# Substitutions in a minibinder against probable acyl carrier protein CCNA_01221

The target is the probable acyl carrier protein CCNA_01221.

Target sequence: MIRMDTVTDLSLREIGVAATKVLGRAVEVRAESHIGRDLAVDSLALMNIIMELEDTFDISIPLDRLASVETAGDLSKLINDLRTRA

Starting binder sequence: SSIGQYRREVEKIVEGFKDIDHPAVAEFLRELDGLPWDEKRIGDDVEALQKKLLARLEAEAAAGSEQAKRIILILMRSYLDFNRAVRAIRAQ

Folding the sequences together gives this model.
Amino acid sequence: MIRMDTVTDLSLREIGVAATKVLGRAVEVRAESHIGRDLAVDSLALMNIIMELEDTFDISIPLDRLASVETAGDLSKLINDLRTRA
Amino acid sequence: SSIGQYRREVEKIVEGFKDIDHPAVAEFLRELDGLPWDEKRIGDDVEALQKKLLARLEAEAAAGSEQAKRIILILMRSYLDFNRAVRAIRAQ
């Protein structure tokens, strides 16, 4: 629980940082935030946000894992899974 | 010298799409094959074709196509990889 929450908080913060950098304005991100609908991120912006996150965490996100990502929490969990397997 | 690097990166794109049975993908692959190997233009020309494919697939996804949604994810990965490679090549 505590380790899971701490790791999730870090990844969520970095998702918010990357989104803010790409969009040029502050973005508040919660685990339940839907990436496309709630954060209003179009496909091109999303691609750039993912690129920033791959650089930040030194990971490469596989296609089959991206297909199941709908919320920032989904993306956070995927990032954490990839970081522990690196 | 950079032409060899671009050729290898384009081959990676083709490999990622070759088994996808979709008319827009087939057109994308034909257009990609027809691009001139020009060091100054090839990076931008490939990106333009990727954006054209994305626009068509997004229209289909908005109309409810689950296949288009899946192909968009493949295209996103391909776009990120190619864009990163182009930036690395240009920085040499």
């Amino acid at each position: 629980m505590i380790r899971m929450d701490t790791v999730t908080d870090l990844s969520l913060r970095e998702i918010g940082v990357a989104a803010t950098k790409v969009l040029g304005r502050a973005v508040e991100v919660r685990a339940e935030s839907h990436i496309g609908r709630d954060l209003a991120v179009d496909s091109l912006a999303l691609m750039n946000i993912i690129m920033e996150l791959e650089d930040t965490f030194d990971i490469s996100i596989p296609l089959d894992r991206l297909a199941s990502v709908e919320t920032a929490g989904d993306l956070s969990k995927l990032i954490n899974d990839l970081r522990t397997r690196a | 010298s950079s032409i060899g690097q671009y050729r290898r990166e384009v081959e990676k794109i083709v490999e990622g799409f070759k088994d996808i049975d979709h008319p827009a993908v087939a057109e994308f692959l034909r257009e990609l094959d027809g691009l001139p190997w020009d060091e100054k233009r090839i990076g931008d020309d490939v990106e333009a074709l990727q954006k054209k494919l994305l626009a068509r697939l997004e229209a289909e996804a908005a109309a409810g196509s689950e296949q288009a949604k899946r192909i968009i994810l493949i295209l996103m990965r391909s776009y990120l990889d190619f864009n990163r490679a182009v930036r690395a090549i240009r920085a040499q």

All structures, and the effect of every substitution, are computed predictions rather than measurements.

(1) E58Q+L73Y+M76Y ranks worse than the starting design, which remains the template, the best design so far and the basis of the next candidate. In the template, Glu58 on binder helix 3 hydrogen-bonds to target Ser43, while Leu73 and Met76 on binder helix 4 rest against target Ala67 and Met47, respectively. The candidate cannot be placed reliably on the target. Two bulky rings may crowd the interface, but the three substitutions cannot be judged separately.

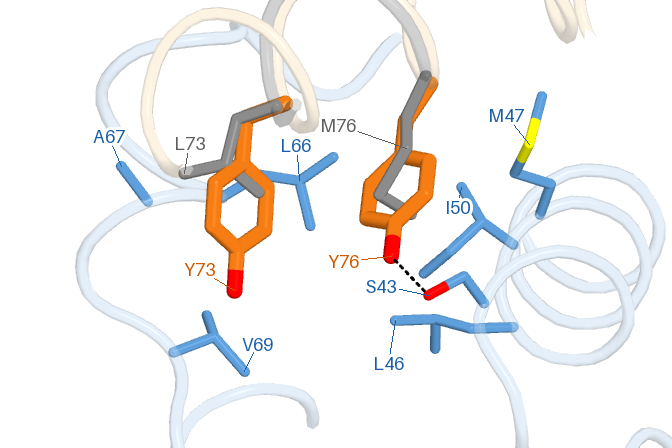
M76Y and L73Y near target Ser43, Met47 and Ala67, with old side chains in gray, new ones in orange and target residues in blue. In every panel, a dashed line is a polar contact in that particular model; a bond that most other predictions lack is treated as absent in the text.

(2) Q50M+M76Q+S78I scores above the template and replaces it. Binder Met50 grazes target Leu44, where glutamine had no lasting contact, and binder residue 76 moves from target Met47 to Ser43, a plausible neighbor for a polar amide. Binder position 78 has no stable contact in either form. The binder shifts, bringing its Leu54 against target Leu44. Binder Arg77 loses its bonds to target Glu54 and the Ile61 backbone, and binder Arg84 its salt bridge to target Asp55. The gain comes despite these losses and cannot be assigned to one substitution.

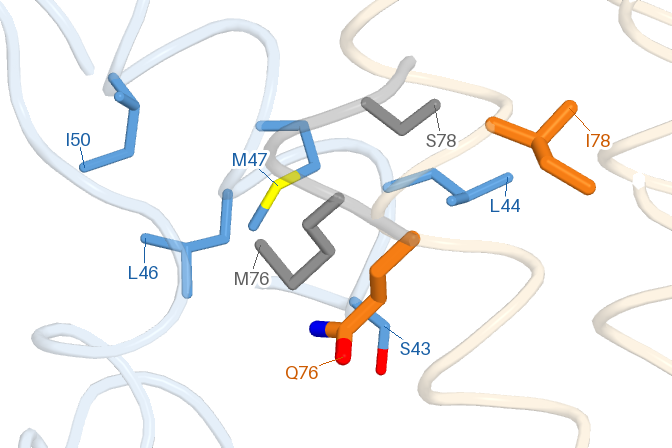
M76Q and S78I, with target Ser43, Leu44 and Met47.

(3) L80K is a far better predicted binder and becomes the template. The original leucine on binder helix 4 lies against target Met47 and Met51. Lysine keeps both contacts, reaches target Leu63 and forms a salt bridge with target Glu54, while binder Arg84 regains its bridge to target Asp55. Lysine probably suits this site because its hydrocarbon stem covers the nonpolar patch and its charged tip meets the acid at the edge.

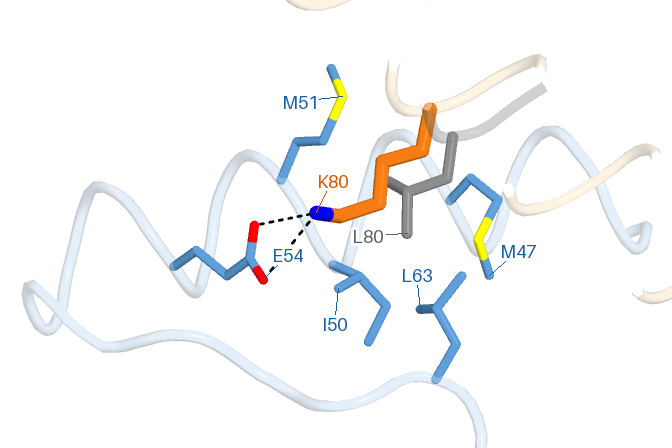
L80K among target Met47, Met51, Glu54 and Leu63.

(4) Y79F+R87H scores far below the template and is dropped. At binder position 79, phenylalanine still contacts target Leu44, Met47 and Asn48, but lacks the hydroxyl through which tyrosine hydrogen-bonds to that asparagine. Binder Arg87 lies on target Met51 and pairs with target Glu52, whereas histidine only brushes the methionine. Either lost polar interaction could contribute to the decline.

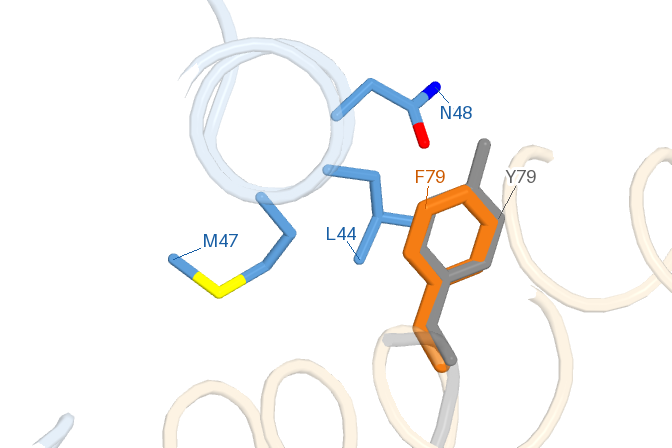
Y79F beside target Leu44, Met47 and Asn48.

(5) M50L ranks far worse, so methionine stays. The light contact between binder Met50 and target Leu44 disappears, as does a hydrogen bond from binder Gln76 to the backbone of target Ser43. The shorter, branched leucine may alter how the binder seats, although so marginal a contact does not readily explain so large an effect.

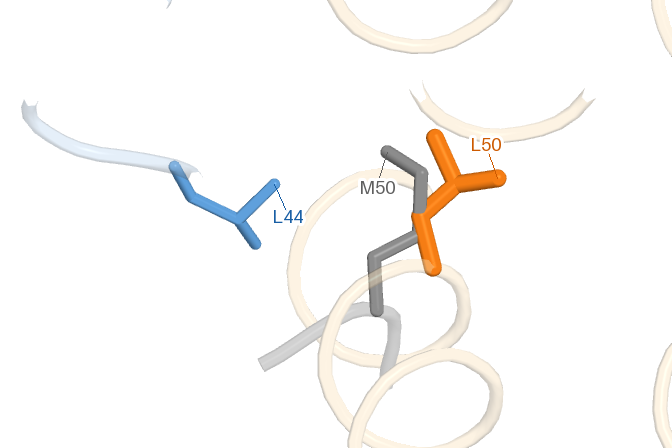
M50L and target Leu44.

(6) R77Q scores about level with the template and is not adopted. Arginine and glutamine at this binder position both lean on target Leu63. The arginine has no salt bridge in this template, so its charge appears dispensable.

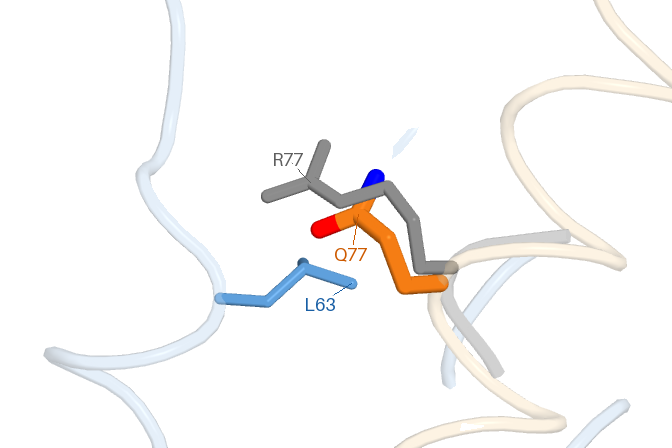
R77Q next to target Leu63.

(7) L54A+R77Q is expected to be a stronger binder, and both substitutions are carried forward. Binder Leu54 touches target Ser43 and Leu44, while alanine touches only the latter. Binder Glu58 gains a hydrogen bond to the backbone of target Ser43, and binder Gln77 stays on target Leu63. Because R77Q alone is neutral, L54A is the likely source of the gain. A smaller side chain may let helix 3 settle closer to the target backbone.

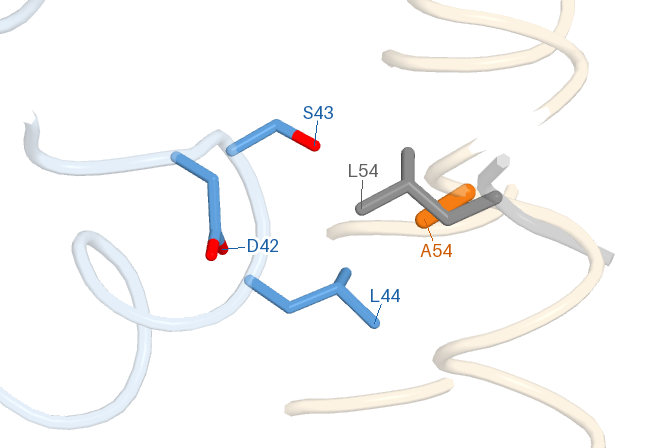
L54A facing target Asp42, Ser43 and Leu44.

(8) M50Y+E58N is a far poorer predicted binder, and the template stands. Tyrosine at binder position 50 skims target Leu44 just as methionine does. Binder Glu58 hydrogen-bonds to both the side chain and backbone of target Ser43, but the shorter, neutral asparagine keeps only the side-chain bond. That loss is a plausible cause, though a cost from the larger ring cannot be excluded.

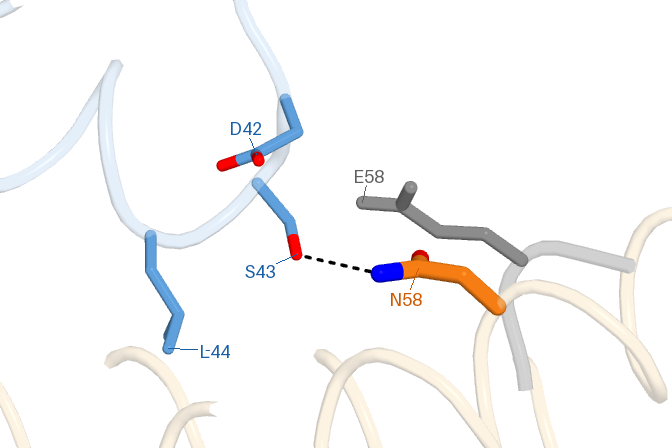
E58N with target Asp42, Ser43 and Leu44.

(9) R41K leaves the ranking essentially unchanged and is not kept. This binder loop position has no persistent target contact with either side chain, and the positive charge is conserved.

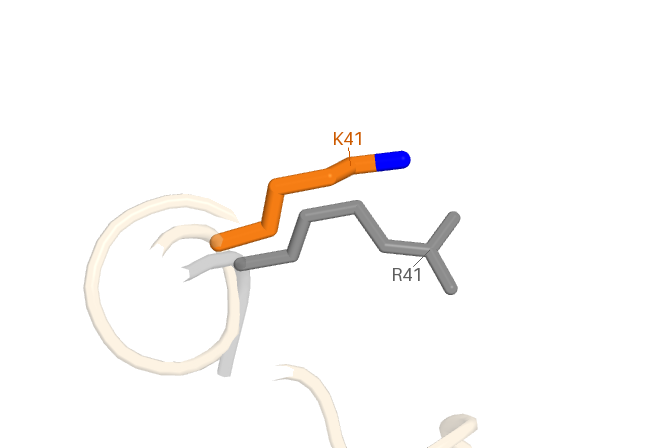
R41K, with no target residue near enough to be drawn.

(10) Y79I+N83T ranks far worse than the template and is discarded. Binder Tyr79 and Asn83 each hydrogen-bond to target Asn48, and neither replacement does. Isoleucine retains contact with target Leu44 and Met47, and threonine with target Met51. Binder Ala54 and Leu75 also leave target Leu44, which binder Lys51 now meets, and binder Gln76 loses its bond to the target Ser43 backbone. The two β-branched residues, both less suited to reaching across the interface, seem to disturb the fit well beyond their own sites.

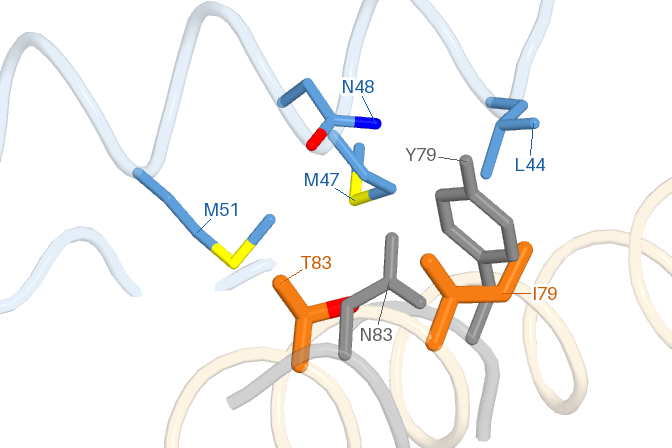
Y79I and N83T opposite target Leu44, Met47, Asn48 and Met51.

(11) K51W+Y79I scores far below the template, which is retained. Binder Lys51 makes only a glancing contact with target Leu44, whereas binder Tyr79 engages target Leu44, Met47 and Asn48. No dependable binding arrangement emerges for the candidate. The result fits the declines in both earlier candidates lacking this tyrosine, although the bulk of tryptophan may add to it.

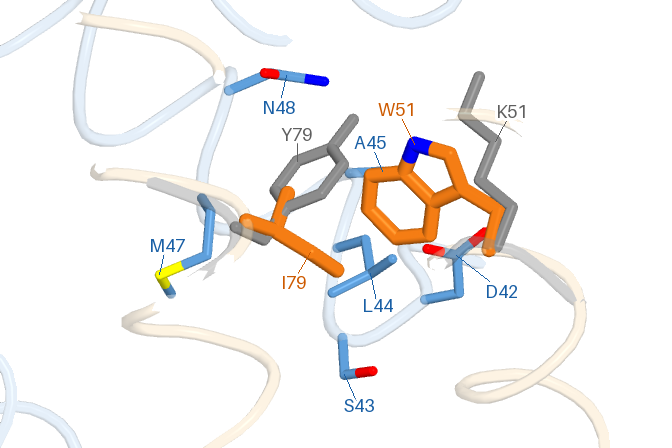
Y79I and K51W overlaid on the template's pose, near target Leu44, Met47 and Asn48.

(12) A54L+K80L is expected to be a far weaker binder and is set aside. Both binder positions revert to their starting residues. Of these, Leu54 still touches target Leu44, but Leu80 keeps only target Met51, giving up Met47, Leu63 and the Glu54 salt bridge. Binder Glu58 loses its bond to the target Ser43 backbone, and binder Arg84 its bonds to target Asp55 and the Met51 backbone. This largely reverses the contact gains of candidates 3 and 7, suggesting that both reversions contribute.

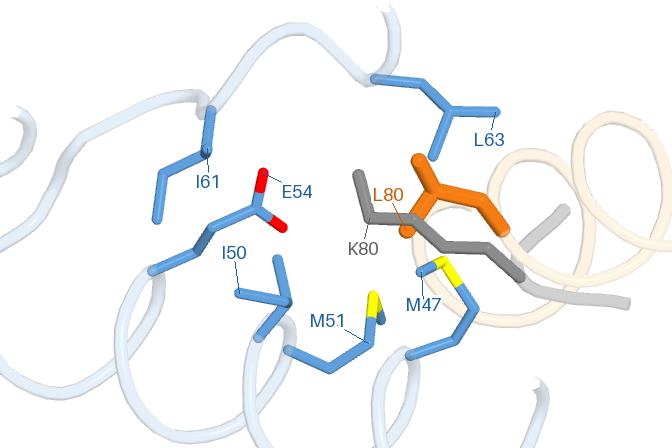
K80L among target Met47, Met51, Glu54 and Leu63.

(13) R87P ranks on a par with the template, and arginine is retained. Proline gives up the contact with target Met51, and binder Asn83 loses its hydrogen bond to target Asn48, so neither interaction appears essential. Proline usually disrupts helices but may be tolerated this near the end of the chain. The result points toward Y79F as the main liability in candidate 4, without proving it.

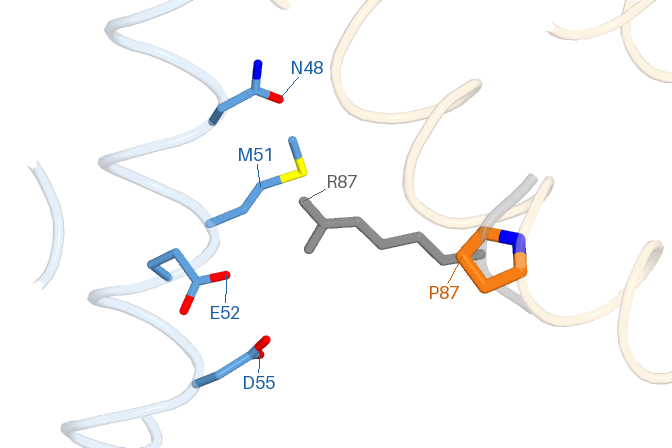
R87P with target Asn48, Met51, Glu52 and Asp55.

(14) Q76V+Q77I+K80L is a far poorer predicted binder and is not carried forward. In the template, binder Gln76 contacts target Ser43 and Met47 and bonds to the serine's backbone, binder Gln77 rests on target Leu63, and binder Lys80 pairs with target Glu54. The candidate's placement is too uncertain to assign contacts. Its nonpolar side chains can supply neither polar interaction, and two β-branched residues in a row may also strain helix 4.

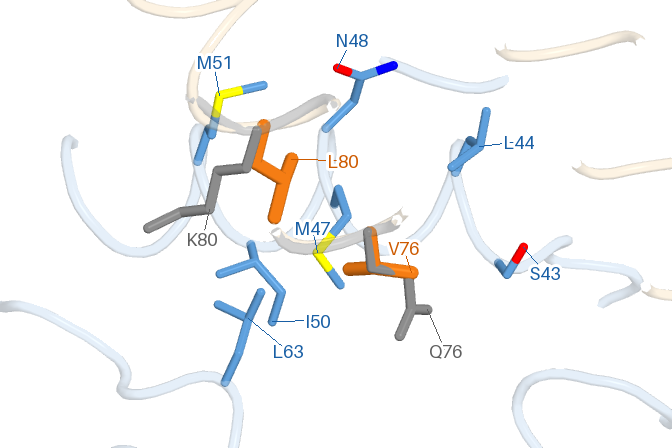
K80L and Q76V overlaid on the template's pose, with target Ser43, Met47, Met51 and Leu63.

(15) N83M ranks better and becomes the template. Binder Asn83 hydrogen-bonds to target Asn48 and touches target Met51, and methionine keeps only the second contact. No new partner accounts for the gain. A flexible nonpolar side chain may fit the target methionine more closely, and methionine also favors a helix more than asparagine does.

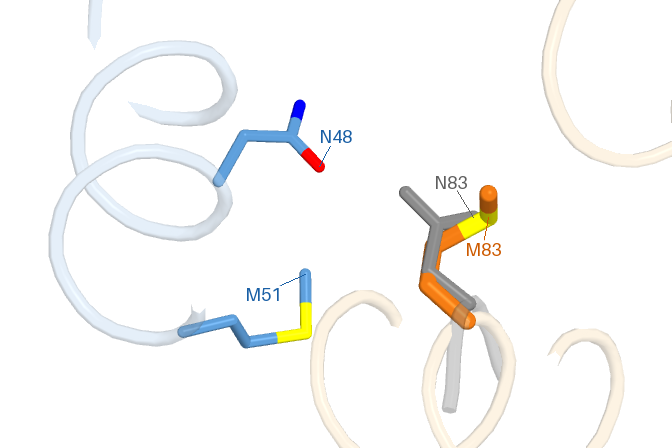
N83M beside target Asn48 and Met51.

(16) E58D+Q77N+R84L scores below the template and is dropped. Binder Asp58 preserves both hydrogen bonds to target Ser43 and, like glutamate, sits near the negative charge of target Asp42. Binder Asn77 still meets target Leu63. Leucine at binder position 84 stays against target Met51 but forfeits arginine's bond to that residue's backbone and its salt bridges to target Glu54 and Asp55. Binder Arg87 also leaves target Met51. The contacts implicate R84L most, although it is not tested alone.

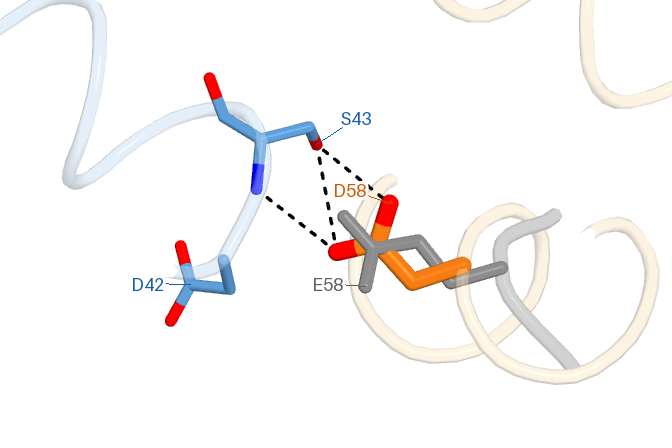
E58D near target Asp42 and Ser43.

(17) L75M scores about the same as the template, which is kept. Either side chain at this binder position rests on target Leu44, suggesting that two nonpolar residues of similar size serve equally well.

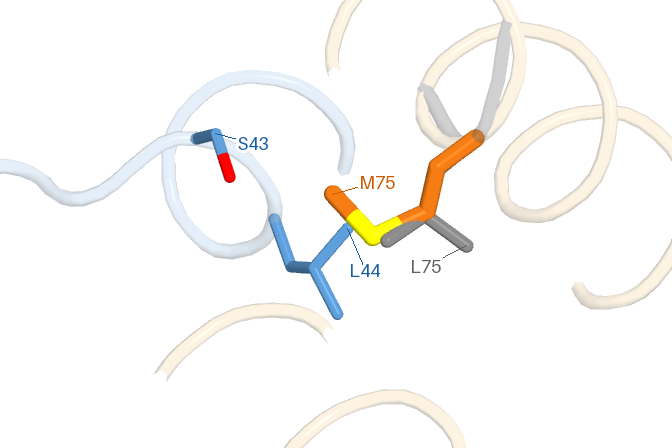
L75M with target Ser43 and Leu44.

The best design is candidate 15, which carries Q50M+L54A+M76Q+R77Q+S78I+L80K+N83M. It ranks far better than the starting design, and its interface is predicted with confidence.

Final binder sequence: SSIGQYRREVEKIVEGFKDIDHPAVAEFLRELDGLPWDEKRIGDDVEALMKKLAARLEAEAAAGSEQAKRIILILQQIYKDFMRAVRAIRAQ

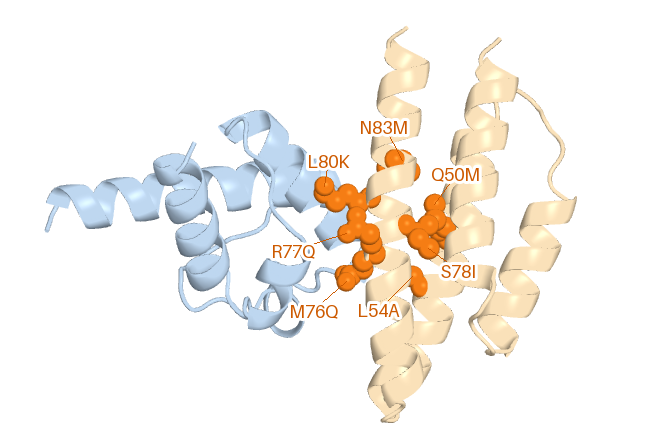
The whole final complex, with the target in pale blue, the binder in pale orange and side chains that differ from the start as orange spheres.

The predictions favor a binder that covers target Leu44, Met47, Met51 and Leu63 while pairing with the polar groups around them. Binder helix 4 carries most of this interface. The clearest preference is for lysine at binder position 80, where a long stem and positive tip serve both the nonpolar patch and target Glu54. Methionine is favored over asparagine at binder position 83, against target Met51. Combined substitutions also support binder Tyr79, with its ring and its hydrogen bond to target Asn48, binder Arg84 opposite target Glu54 and Asp55, and binder Gln76 at target Ser43.

On binder helix 3, the predictions favor a small residue at position 54, methionine over leucine at 50, and probably an acid at 58 that bonds twice to target Ser43. Binder positions 41, 75, 77 and 87 tolerate the single substitutions tried. Changes to avoid are those that replace the polar groups of binder residues 76, 79, 80 and 84 with purely nonpolar side chains. Candidates with new aromatic residues at binder positions 50, 51, 73 or 76 also rank worse, although none of those substitutions is tested in isolation.